Designing an antibody Fv against a PilZ domain-containing protein

A surface of loops and helices poses a mixed chemical problem: a binder must cover greasy side chains while compensating polar groups for the water they lose. Here that surface belongs to a PilZ domain-containing protein from Pseudomonadota. Every structure and outcome below is computed, not measured.

Target sequence: MDEINERRQRQRVIVDQDSATVFRLSCDGAPMHVRDVSLDGFAMQAATAPDARHEFAFRLEHSRLPGVITGRAQVVNYARGVTADSGVAGCRILSVDGDGGEMLAQWLSEHVTRVASLPLTADEARHIVAGPSLV

Starting Fv: VH: EVQLVQSGAEVKKPGSSVKVSCKASGGIFSNYDISWVRQAPGQGLEWMGVIRPIFGKTNYAQKFQGRVTITADESTSTAYMELSSLRSEDTAVYYCARDGVLKPALEYWGQGTLVTVSS VL: NFMLTQPHSVSESPGKTVTISCTRSSGSIDESFVQWYQQRPGSAPTTVIYEDSKRPSGVPDRFSGSIDSSSNSASLTISGLKTEDEADYYCQSRDRSLSSIVFGGGTKLTVL

Backbone model:
Amino acid sequence: MDEINERRQRQRVIVDQDSATVFRLSCDGAPMHVRDVSLDGFAMQAATAPDARHEFAFRLEHSRLPGVITGRAQVVNYARGVTADSGVAGCRILSVDGDGGEMLAQWLSEHVTRVASLPLTADEARHIVAGPSLV
Amino acid sequence: EVQLVQSGAEVKKPGSSVKVSCKASGGIFSNYDISWVRQAPGQGLEWMGVIRPIFGKTNYAQKFQGRVTITADESTSTAYMELSSLRSEDTAVYYCARDGVLKPALEYWGQGTLVTVSS
Amino acid sequence: NFMLTQPHSVSESPGKTVTISCTRSSGSIDESFVQWYQQRPGSAPTTVIYEDSKRPSGVPDRFSGSIDSSSNSASLTISGLKTEDEADYYCQSRDRSLSSIVFGGGTKLTVL
Repeated sequence: MDEINERRQRQRVIVDQDSATVFRLSCDGAPMHVRDVSLDGFAMQAATAPDARHEFAFRLEHSRLPGVITGRAQVVNYARGVTADSGVAGCRILSVDGDGGEMLAQWLSEHVTRVASLPLTADEARHIVAGPSLV
Repeated sequence: EVQLVQSGAEVKKPGSSVKVSCKASGGIFSNYDISWVRQAPGQGLEWMGVIRPIFGKTNYAQKFQGRVTITADESTSTAYMELSSLRSEDTAVYYCARDGVLKPALEYWGQGTLVTVSS
Repeated sequence: NFMLTQPHSVSESPGKTVTISCTRSSGSIDESFVQWYQQRPGSAPTTVIYEDSKRPSGVPDRFSGSIDSSSNSASLTISGLKTEDEADYYCQSRDRSLSSIVFGGGTKLTVL
């Protein structure tokens, strides 16, 4: 179910830029490189496969927008990369503290507006963020 | 399998119009943007414009504004590019390419359509 | 409203390494992802690098892409050159202010 859940989750938004970090993630206090984020989860670099049921506290920050999003997440899959350090852990969000869910939607909408090939209205950005994955 | 199949080559007179089609297969048509790119003989790639079917939006390069119209028909999964007031310098191969809404690459290209404008 | 400048041509011997530059004229190269396309004569372009440095499936690892923020440029590097690499190469980025696509002028790679 977890693999199927990953396939059916909300639009994943690529957030890692080669020269700039927009989203900063830490997991149980340890900084992690986050590749993509959705309303329901995120993917992060991991050199080794973590325990597939491992739960952790996460903290997410944005380089330009105020606030901190905290909550709990769980590793649901792992994909090995072509090199030892290029593996990716997929995580689902179990809970988000306080107003963090609304804040995450705002942060993702702002990001998709910045990366879209054509300008997006606020409603269009929200539609993309809340909708199924565009391939 | 993703494919973009374009209409065949055309020979046009100056002052006329041409309409090139681009039929897309694979995936959901409205989930992609379609860009049109041309290439004159011996020259580089030149972006003409884009259509976003999910919201029905277009955007055109300034050079072509007023002469180009890009449309899409979701029921046939086909995009169209129409260029009017043709001149000899519009002789080129015209490509459609699948443009990512949130992915920046033109990942899939049509085979190209040669349009020759001559008297 | 910027240009991407590439050298008009480069050449190198088989087995050697070539680097093709792509310099952005205004604004930062870091504002948008850079793609690289290969075009052989008579064919449509194909992607060899996307999102600055990523390779599509099927593209050999001797193709690599990089960004140099200090020179405001991107680079395509092809190591272990083969005669089949002889083609035209284009960089591409997006102009977010105009919601448009910008191509570099193209570089003809000759493998001698």

Numbering runs sequentially along each chain, without an antibody scheme. Binder residues are marked VH or VL, and unmarked residues are the target's. Each round is compared with the working design, the best so far.

Round 1. Problem: VH Phe55 rests against Glu124, His127 and Ile128, VH Asn59 grazes Leu118, and VL Ser99 meets Leu118 and Pro119. Do VH F55H, VH N59I and VL S99V give better predicted affinity? Solution: No, predicted affinity is far poorer, and the working design stands. The variant cannot be placed reliably, so its contacts offer no explanation. Histidine may be too polar beside Ile128, but no replacement is tested alone.

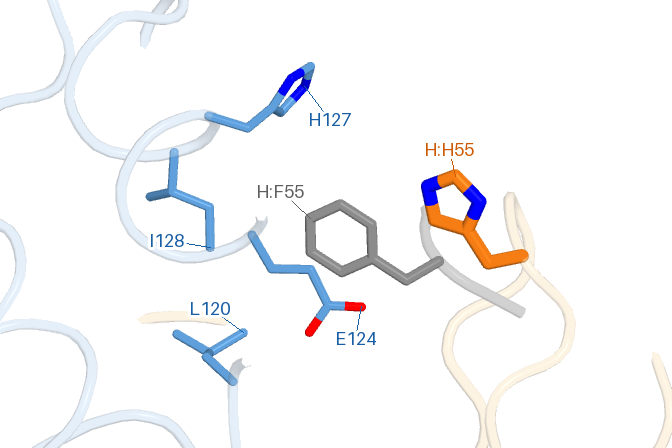
VH F55H is laid onto the earlier pose near Glu124, His127 and Ile128, with the old side chain gray, the new one orange and target residues blue. Only one of the repeated predictions is pictured each time, with dashes for its possible hydrogen bonds; a bond that most other predictions lack is treated as absent in the text.

Round 2. Problem: VH Val101 touches Leu134, VH Leu102 sits against Gln11, Val112 and Ile128, and VL Arg94 meets Ser117. Which way does predicted binding move with VH V101M, VH L102W and VL R94H? Solution: Sharply downward in the prediction, so the replacements are dropped. No dependable pose emerges. The larger side chains may crowd CDR-H3 against the target.

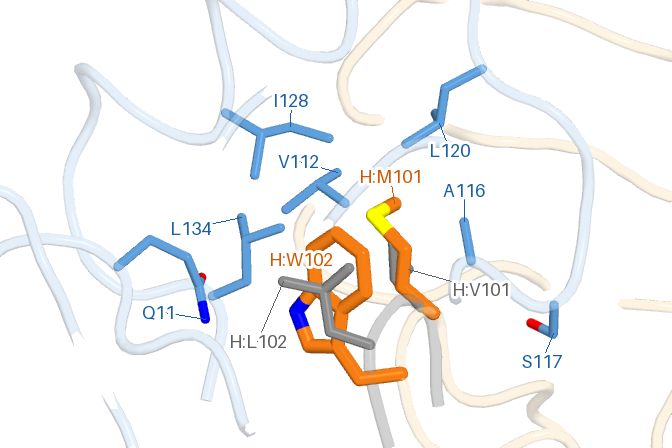
VH L102W and VH V101M are shown with Gln11, Val112, Ile128 and Leu134.

Round 3. Problem: VH Tyr32 lies against Val135, and VL Phe33 against Gln17. True or false: VH Y32V with VL F33L is expected to cost some binding. Solution: True, predicted binding falls, and the working design stays. The pose is uncertain, so reduced surface coverage after removing the aromatic rings is only a possible reason.

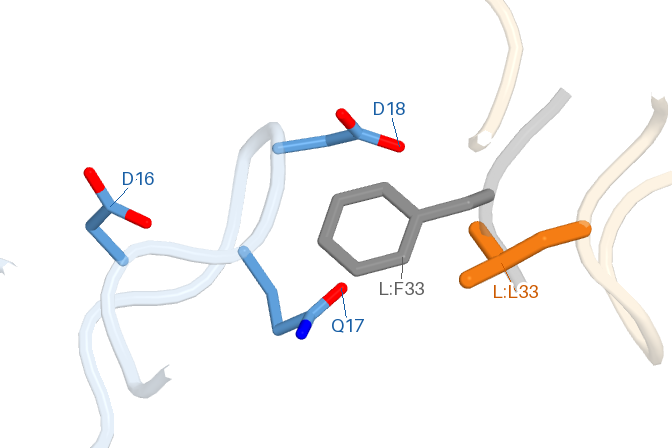
VL F33L is shown with Asp16, Gln17 and Asp18.

Round 4. Problem: VH Asn59 brushes Leu118, and VL Ser53 hydrogen-bonds to Asp18. Do VH N59G and VL S53Y weaken or strengthen the modelled association? Solution: They do neither and are not kept. VH Gly59 has no lasting contact, while VL Tyr53 leans on Asp18. Elsewhere, VL Arg96 loses its bond to the Arg114 backbone, but VH Lys57 gains packing with Glu124 and VL Phe33 with Val115. These changes may cancel.

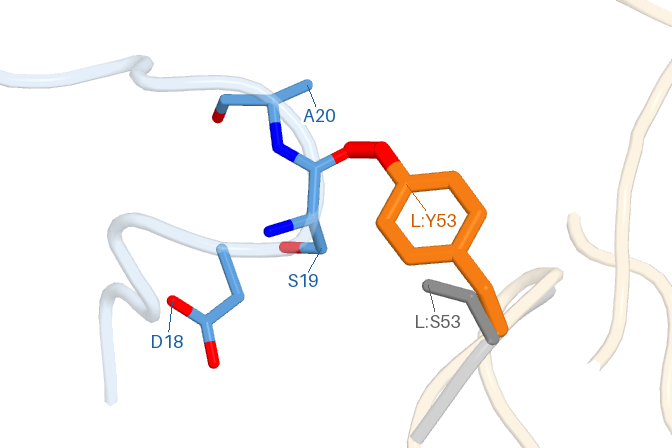
VL S53Y is shown near Asp18, Ser19 and Ala20, with the old binder laid onto the new pose.

Round 5. Problem: Neither VH Ile28 nor VL Ile101 touches the target consistently. With VH I28T and VL I101K as the only differences, would predicted binding remain the same? Solution: No, it is predicted to increase, and both enter the working design. VH Thr28 makes no stable contact, and VL Lys101 just reaches Ser117. VL Lys54 now meets Gln17, and VL Arg94 trades packing against Ser117 for a hydrogen bond to the Ala116 backbone. Lysine may suit the polar groups around Ser117, though so light a contact does not fully explain the gain.

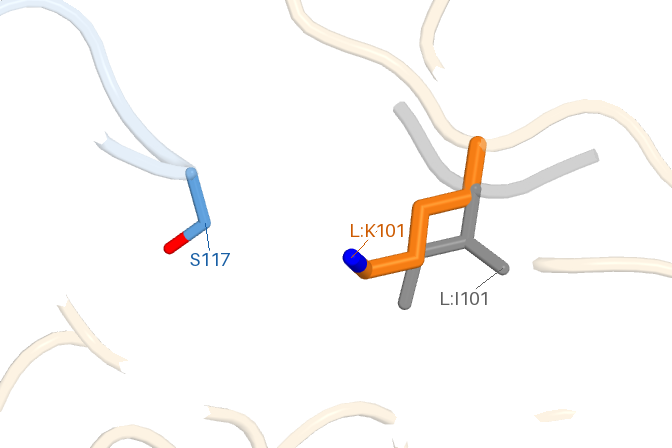
VL I101K is shown with Ser117.

Round 6. Problem: VH Gly100 skims Ser117 and Val135, VL Asp52 has no regular partner, and VL Arg94 bonds to the Ala116 backbone. Is the variant with VH G100P, VL D52N and VL R94I predicted to bind more strongly? Solution: Yes, it appears stronger in the model and becomes the working design. The VH Pro100 backbone hydrogen-bonds to Ser117, VL Ile94 covers Pro119, and VL Asn52 remains unengaged. VH Arg52 gains a bond to the Pro119 backbone, while VH Phe55 leaves His127. Proline may stiffen CDR-H3 and isoleucine may suit the nonpolar Pro119 ring, but their contributions cannot be separated.

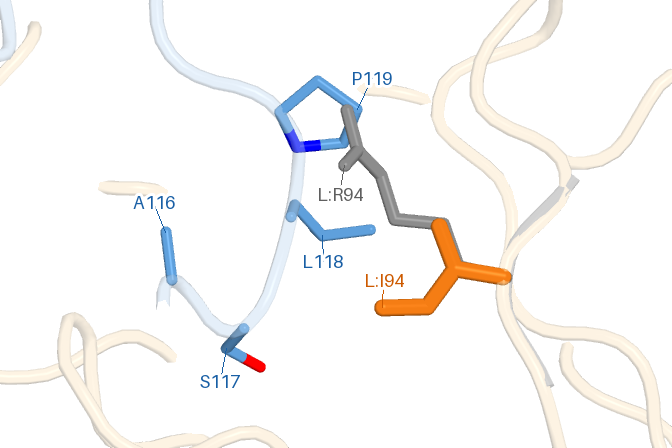
VL R94I is shown beside Ala116 through Pro119, with the old binder laid onto the new pose.

Round 7. Problem: VH Arg52 lies along Leu118 and bonds to the Pro119 backbone, while VH Pro104 grazes Val115, Ala116 and Ser117. Do VH R52F and VH P104I improve predicted affinity? Solution: No, it is computed to be much poorer, and both are discarded. VH Phe52 contacts Leu118 and Ile128, and VH Ile104 brushes Val115. The binder shifts, parting VH Asp99 from Ser117, VH Leu102 from Ile128 and VH Ile54 from Leu134. A phenyl ring cannot donate arginine's hydrogen bond, which may contribute.

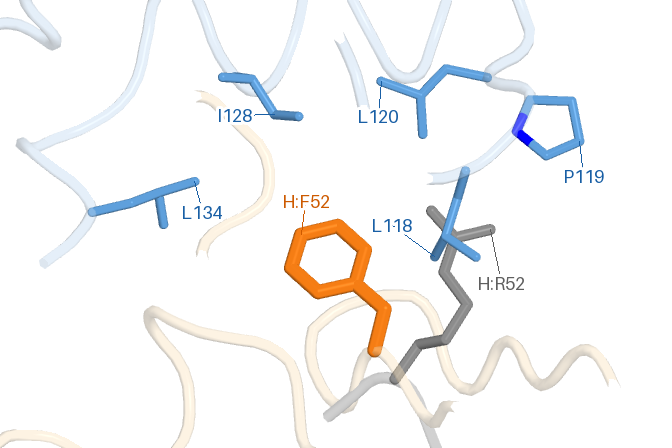
VH R52F is shown with Leu118, Pro119 and Ile128.

Round 8. Problem: VH Asn31 touches Leu134 and bonds to its backbone, and VH Lys57 forms a salt bridge with Glu124. In which direction do VH N31Q and VH K57G move predicted binding? Solution: There is no clear change, so the working design remains. VH Gln31 rests on Val135, and VH Gly57 loses contact. VH Arg52 gives up the Pro119 backbone to pair with Glu124, perhaps compensating for the missing lysine.

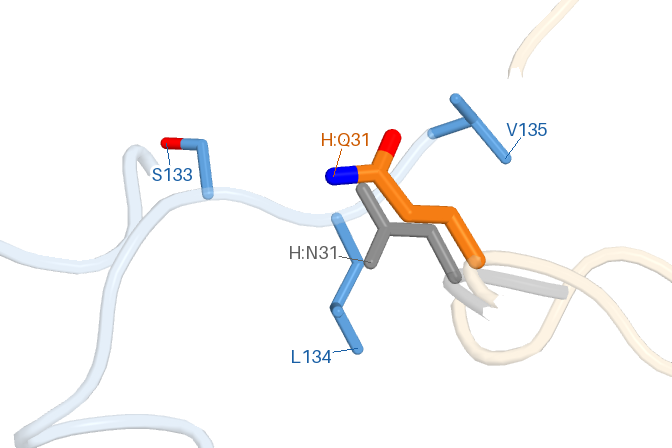
VH N31Q is shown with Ser133, Leu134 and Val135.

Round 9. Problem: VH Arg52 still holds Leu118 and the Pro119 backbone, and VH Pro104 skims Val115 through Ser117. True or false: VH R52W with VH P104F would cost predicted binding. Solution: True, the modelled loss is large, and neither is kept. VH Trp52 lies against Leu118 and Leu120, while VH Phe104 just reaches Gln17 and Val115. The pose moves again, losing packing at Leu134 and the VH Asp99 bond to Ser117. An aromatic at VH 52, added bulk at VH 104, or both may displace the loops.

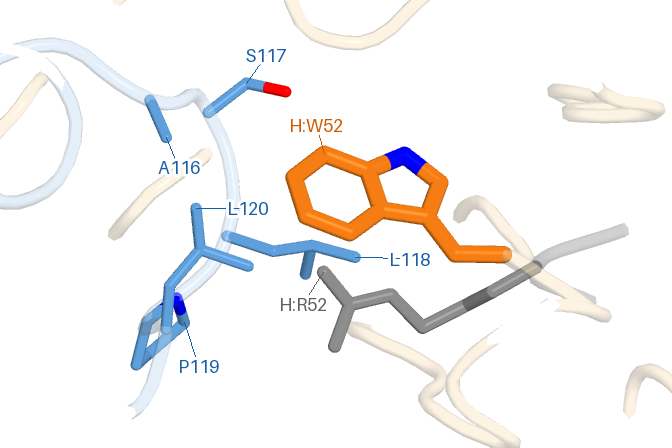
VH R52W is shown with Leu118, Pro119 and Leu120.

Round 10. Problem: VH Val101 touches Leu134 and bonds backbone to backbone with Ser117, VL Ile94 covers Pro119, and VL Ser99 brushes Leu118 and Pro119. Do VH V101A, VL I94F and VL S99N weaken or strengthen the modelled association? Solution: They greatly weaken it in the model and are dropped. Without a trustworthy pose, the cause is unclear. Alanine might leave a gap, or phenylalanine might crowd Pro119.

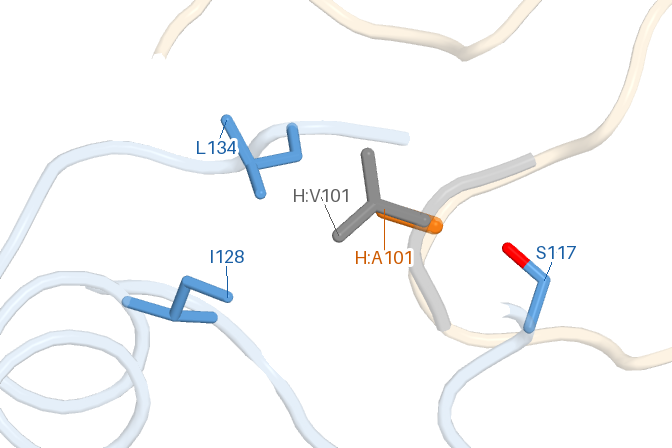
VH V101A is shown with Ser117, Ile128 and Leu134.

Round 11. Problem: VH Ile54 meets Leu134, and VL Phe33 now lies against Arg114 and Val115. With only VH I54L and VL F33D, would predicted binding remain the same? Solution: Yes, approximately, and the working design is unchanged. VH Leu54 keeps the Leu134 contact, as a similar hydrophobic side chain might. VL Asp33 has no steady partner and VL Ile94 slips off Pro119, suggesting that those contacts are dispensable here.

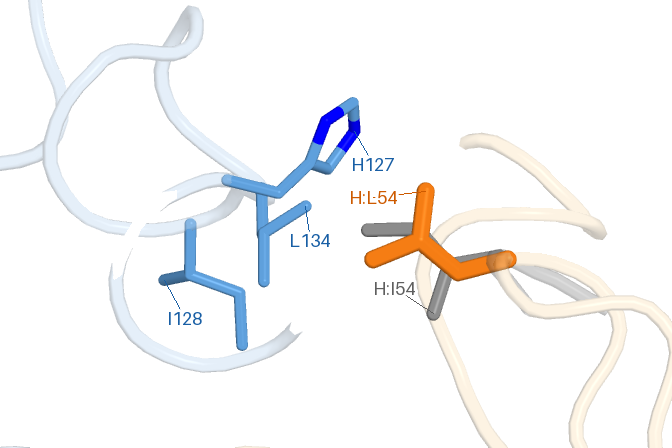
VH I54L is shown with His127, Ile128 and Leu134.

Round 12. Problem: VH Leu102 nestles among Gln11, Val112 and Ile128. VL Lys101 by now hydrogen-bonds to the side chain and backbone of Ser117 and touches Leu118. Is the variant with VH L102V and VL K101L predicted to bind more strongly? Solution: No, it is modelled as far weaker and is set aside. VH Val102 only grazes its neighbours, and VL Leu101 keeps Leu118 but loses the Ser117 bonds. Valine's shorter reach and the missing amino group are both plausible causes.

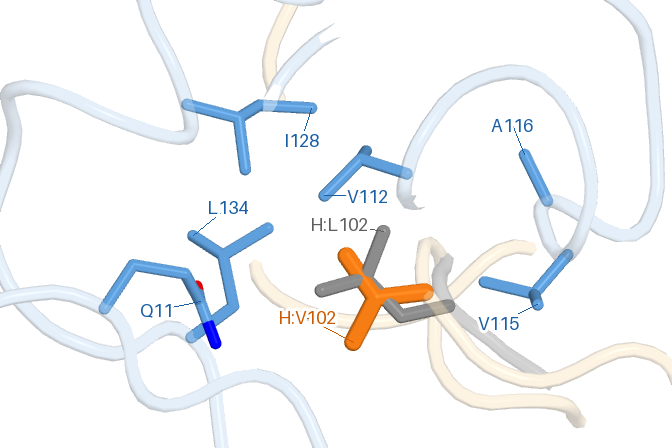
VH L102V is shown with Gln11, Val112 and Ile128.

Round 13. Problem: VH Asp99 hydrogen-bonds to Ser117, and VL Phe33 rests on Arg114 and Val115. Do VH D99S and VL F33L give better predicted affinity? Solution: Yes, predicted affinity improves, and both join the working design. VH Ser99 and VL Leu33 preserve those contacts. VH Asp33 gains a bond and packing with Ser117, and VH Trp47 meets Leu118, although VH Asn31 loses its Leu134 backbone bond and VH Phe55 leaves Leu120. Removing a negative charge may let VH Asp33 settle near Ser117. VL F33L also appears in round 3's predicted loss, with a different partner and background, so its own effect is unresolved.

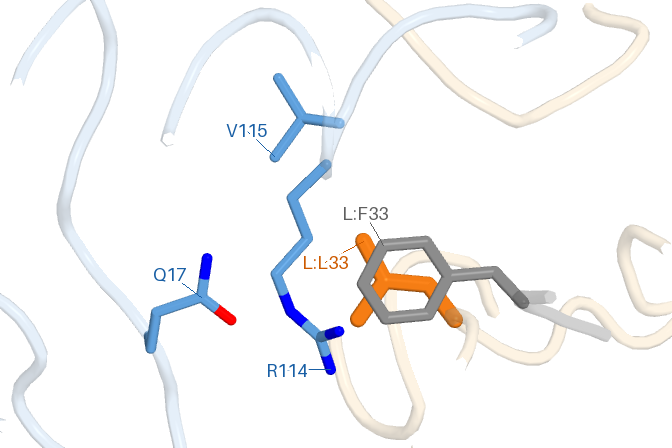
VL F33L is shown with Gln17, Arg114 and Val115.

Round 14. Problem: VH Val101 contacts Leu134 and pairs with the Ser117 backbone, while VL Glu31 brushes Arg114. Which way do VH V101Y and VL E31Y move predicted binding? Solution: Steeply downward in the prediction, so neither is adopted. VH Tyr101 retains valine's contacts and adds Ile128, and VL Tyr31 only skims Arg114. VH Arg52 gains packing with Leu118, but VH Trp47 loses it and VH Phe55 leaves His127. Added bulk may disturb the fit, though the contacts hardly explain so large a drop.

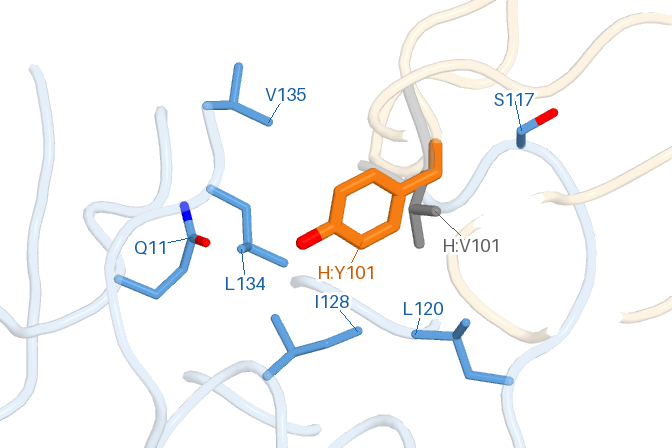
VH V101Y is shown with Ser117, Ile128 and Leu134.

The best design overall comes from round 13 and is predicted to bind far better than the start. It carries VH I28T, D99S and G100P, with VL F33L, D52N, R94I and I101K.

Final Fv: VH: EVQLVQSGAEVKKPGSSVKVSCKASGGTFSNYDISWVRQAPGQGLEWMGVIRPIFGKTNYAQKFQGRVTITADESTSTAYMELSSLRSEDTAVYYCARSPVLKPALEYWGQGTLVTVSS VL: NFMLTQPHSVSESPGKTVTISCTRSSGSIDESLVQWYQQRPGSAPTTVIYENSKRPSGVPDRFSGSIDSSSNSASLTISGLKTEDEADYYCQSIDRSLSSKVFGGGTKLTVL

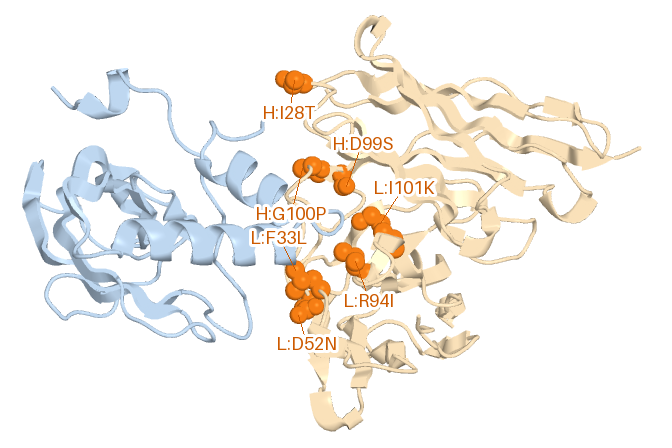
The whole final complex shows the target in pale blue and the binder in pale orange, with side chains that differ from the start as orange spheres.

The predictions favor a binder that surrounds Ser117 with hydrogen-bonding partners: VH Asp33, a small neutral VH Ser99, VL Lys101, and the backbones of VH Val101 and VH Lys103. They also favor VH Arg52 as a donor to the Leu118 and Pro119 backbones. Around this polar centre, they prefer medium-sized aliphatic side chains: VH Val101 at Leu134, VH Leu102 at Val112 and Ile128, and VL Ile94 at Leu118 and Pro119. The ring of VH Phe55 covers the helix bearing Ile128.

Peripheral positions such as VH 31, VH 57, VL 33 and VL 53 appear more tolerant. The predictions argue against resizing VH Val101 or VH Leu102, making VL 101 nonpolar, or combining an aromatic at VH 52 with bulk at VH 104. Because every round combines replacements, each preference remains an inference.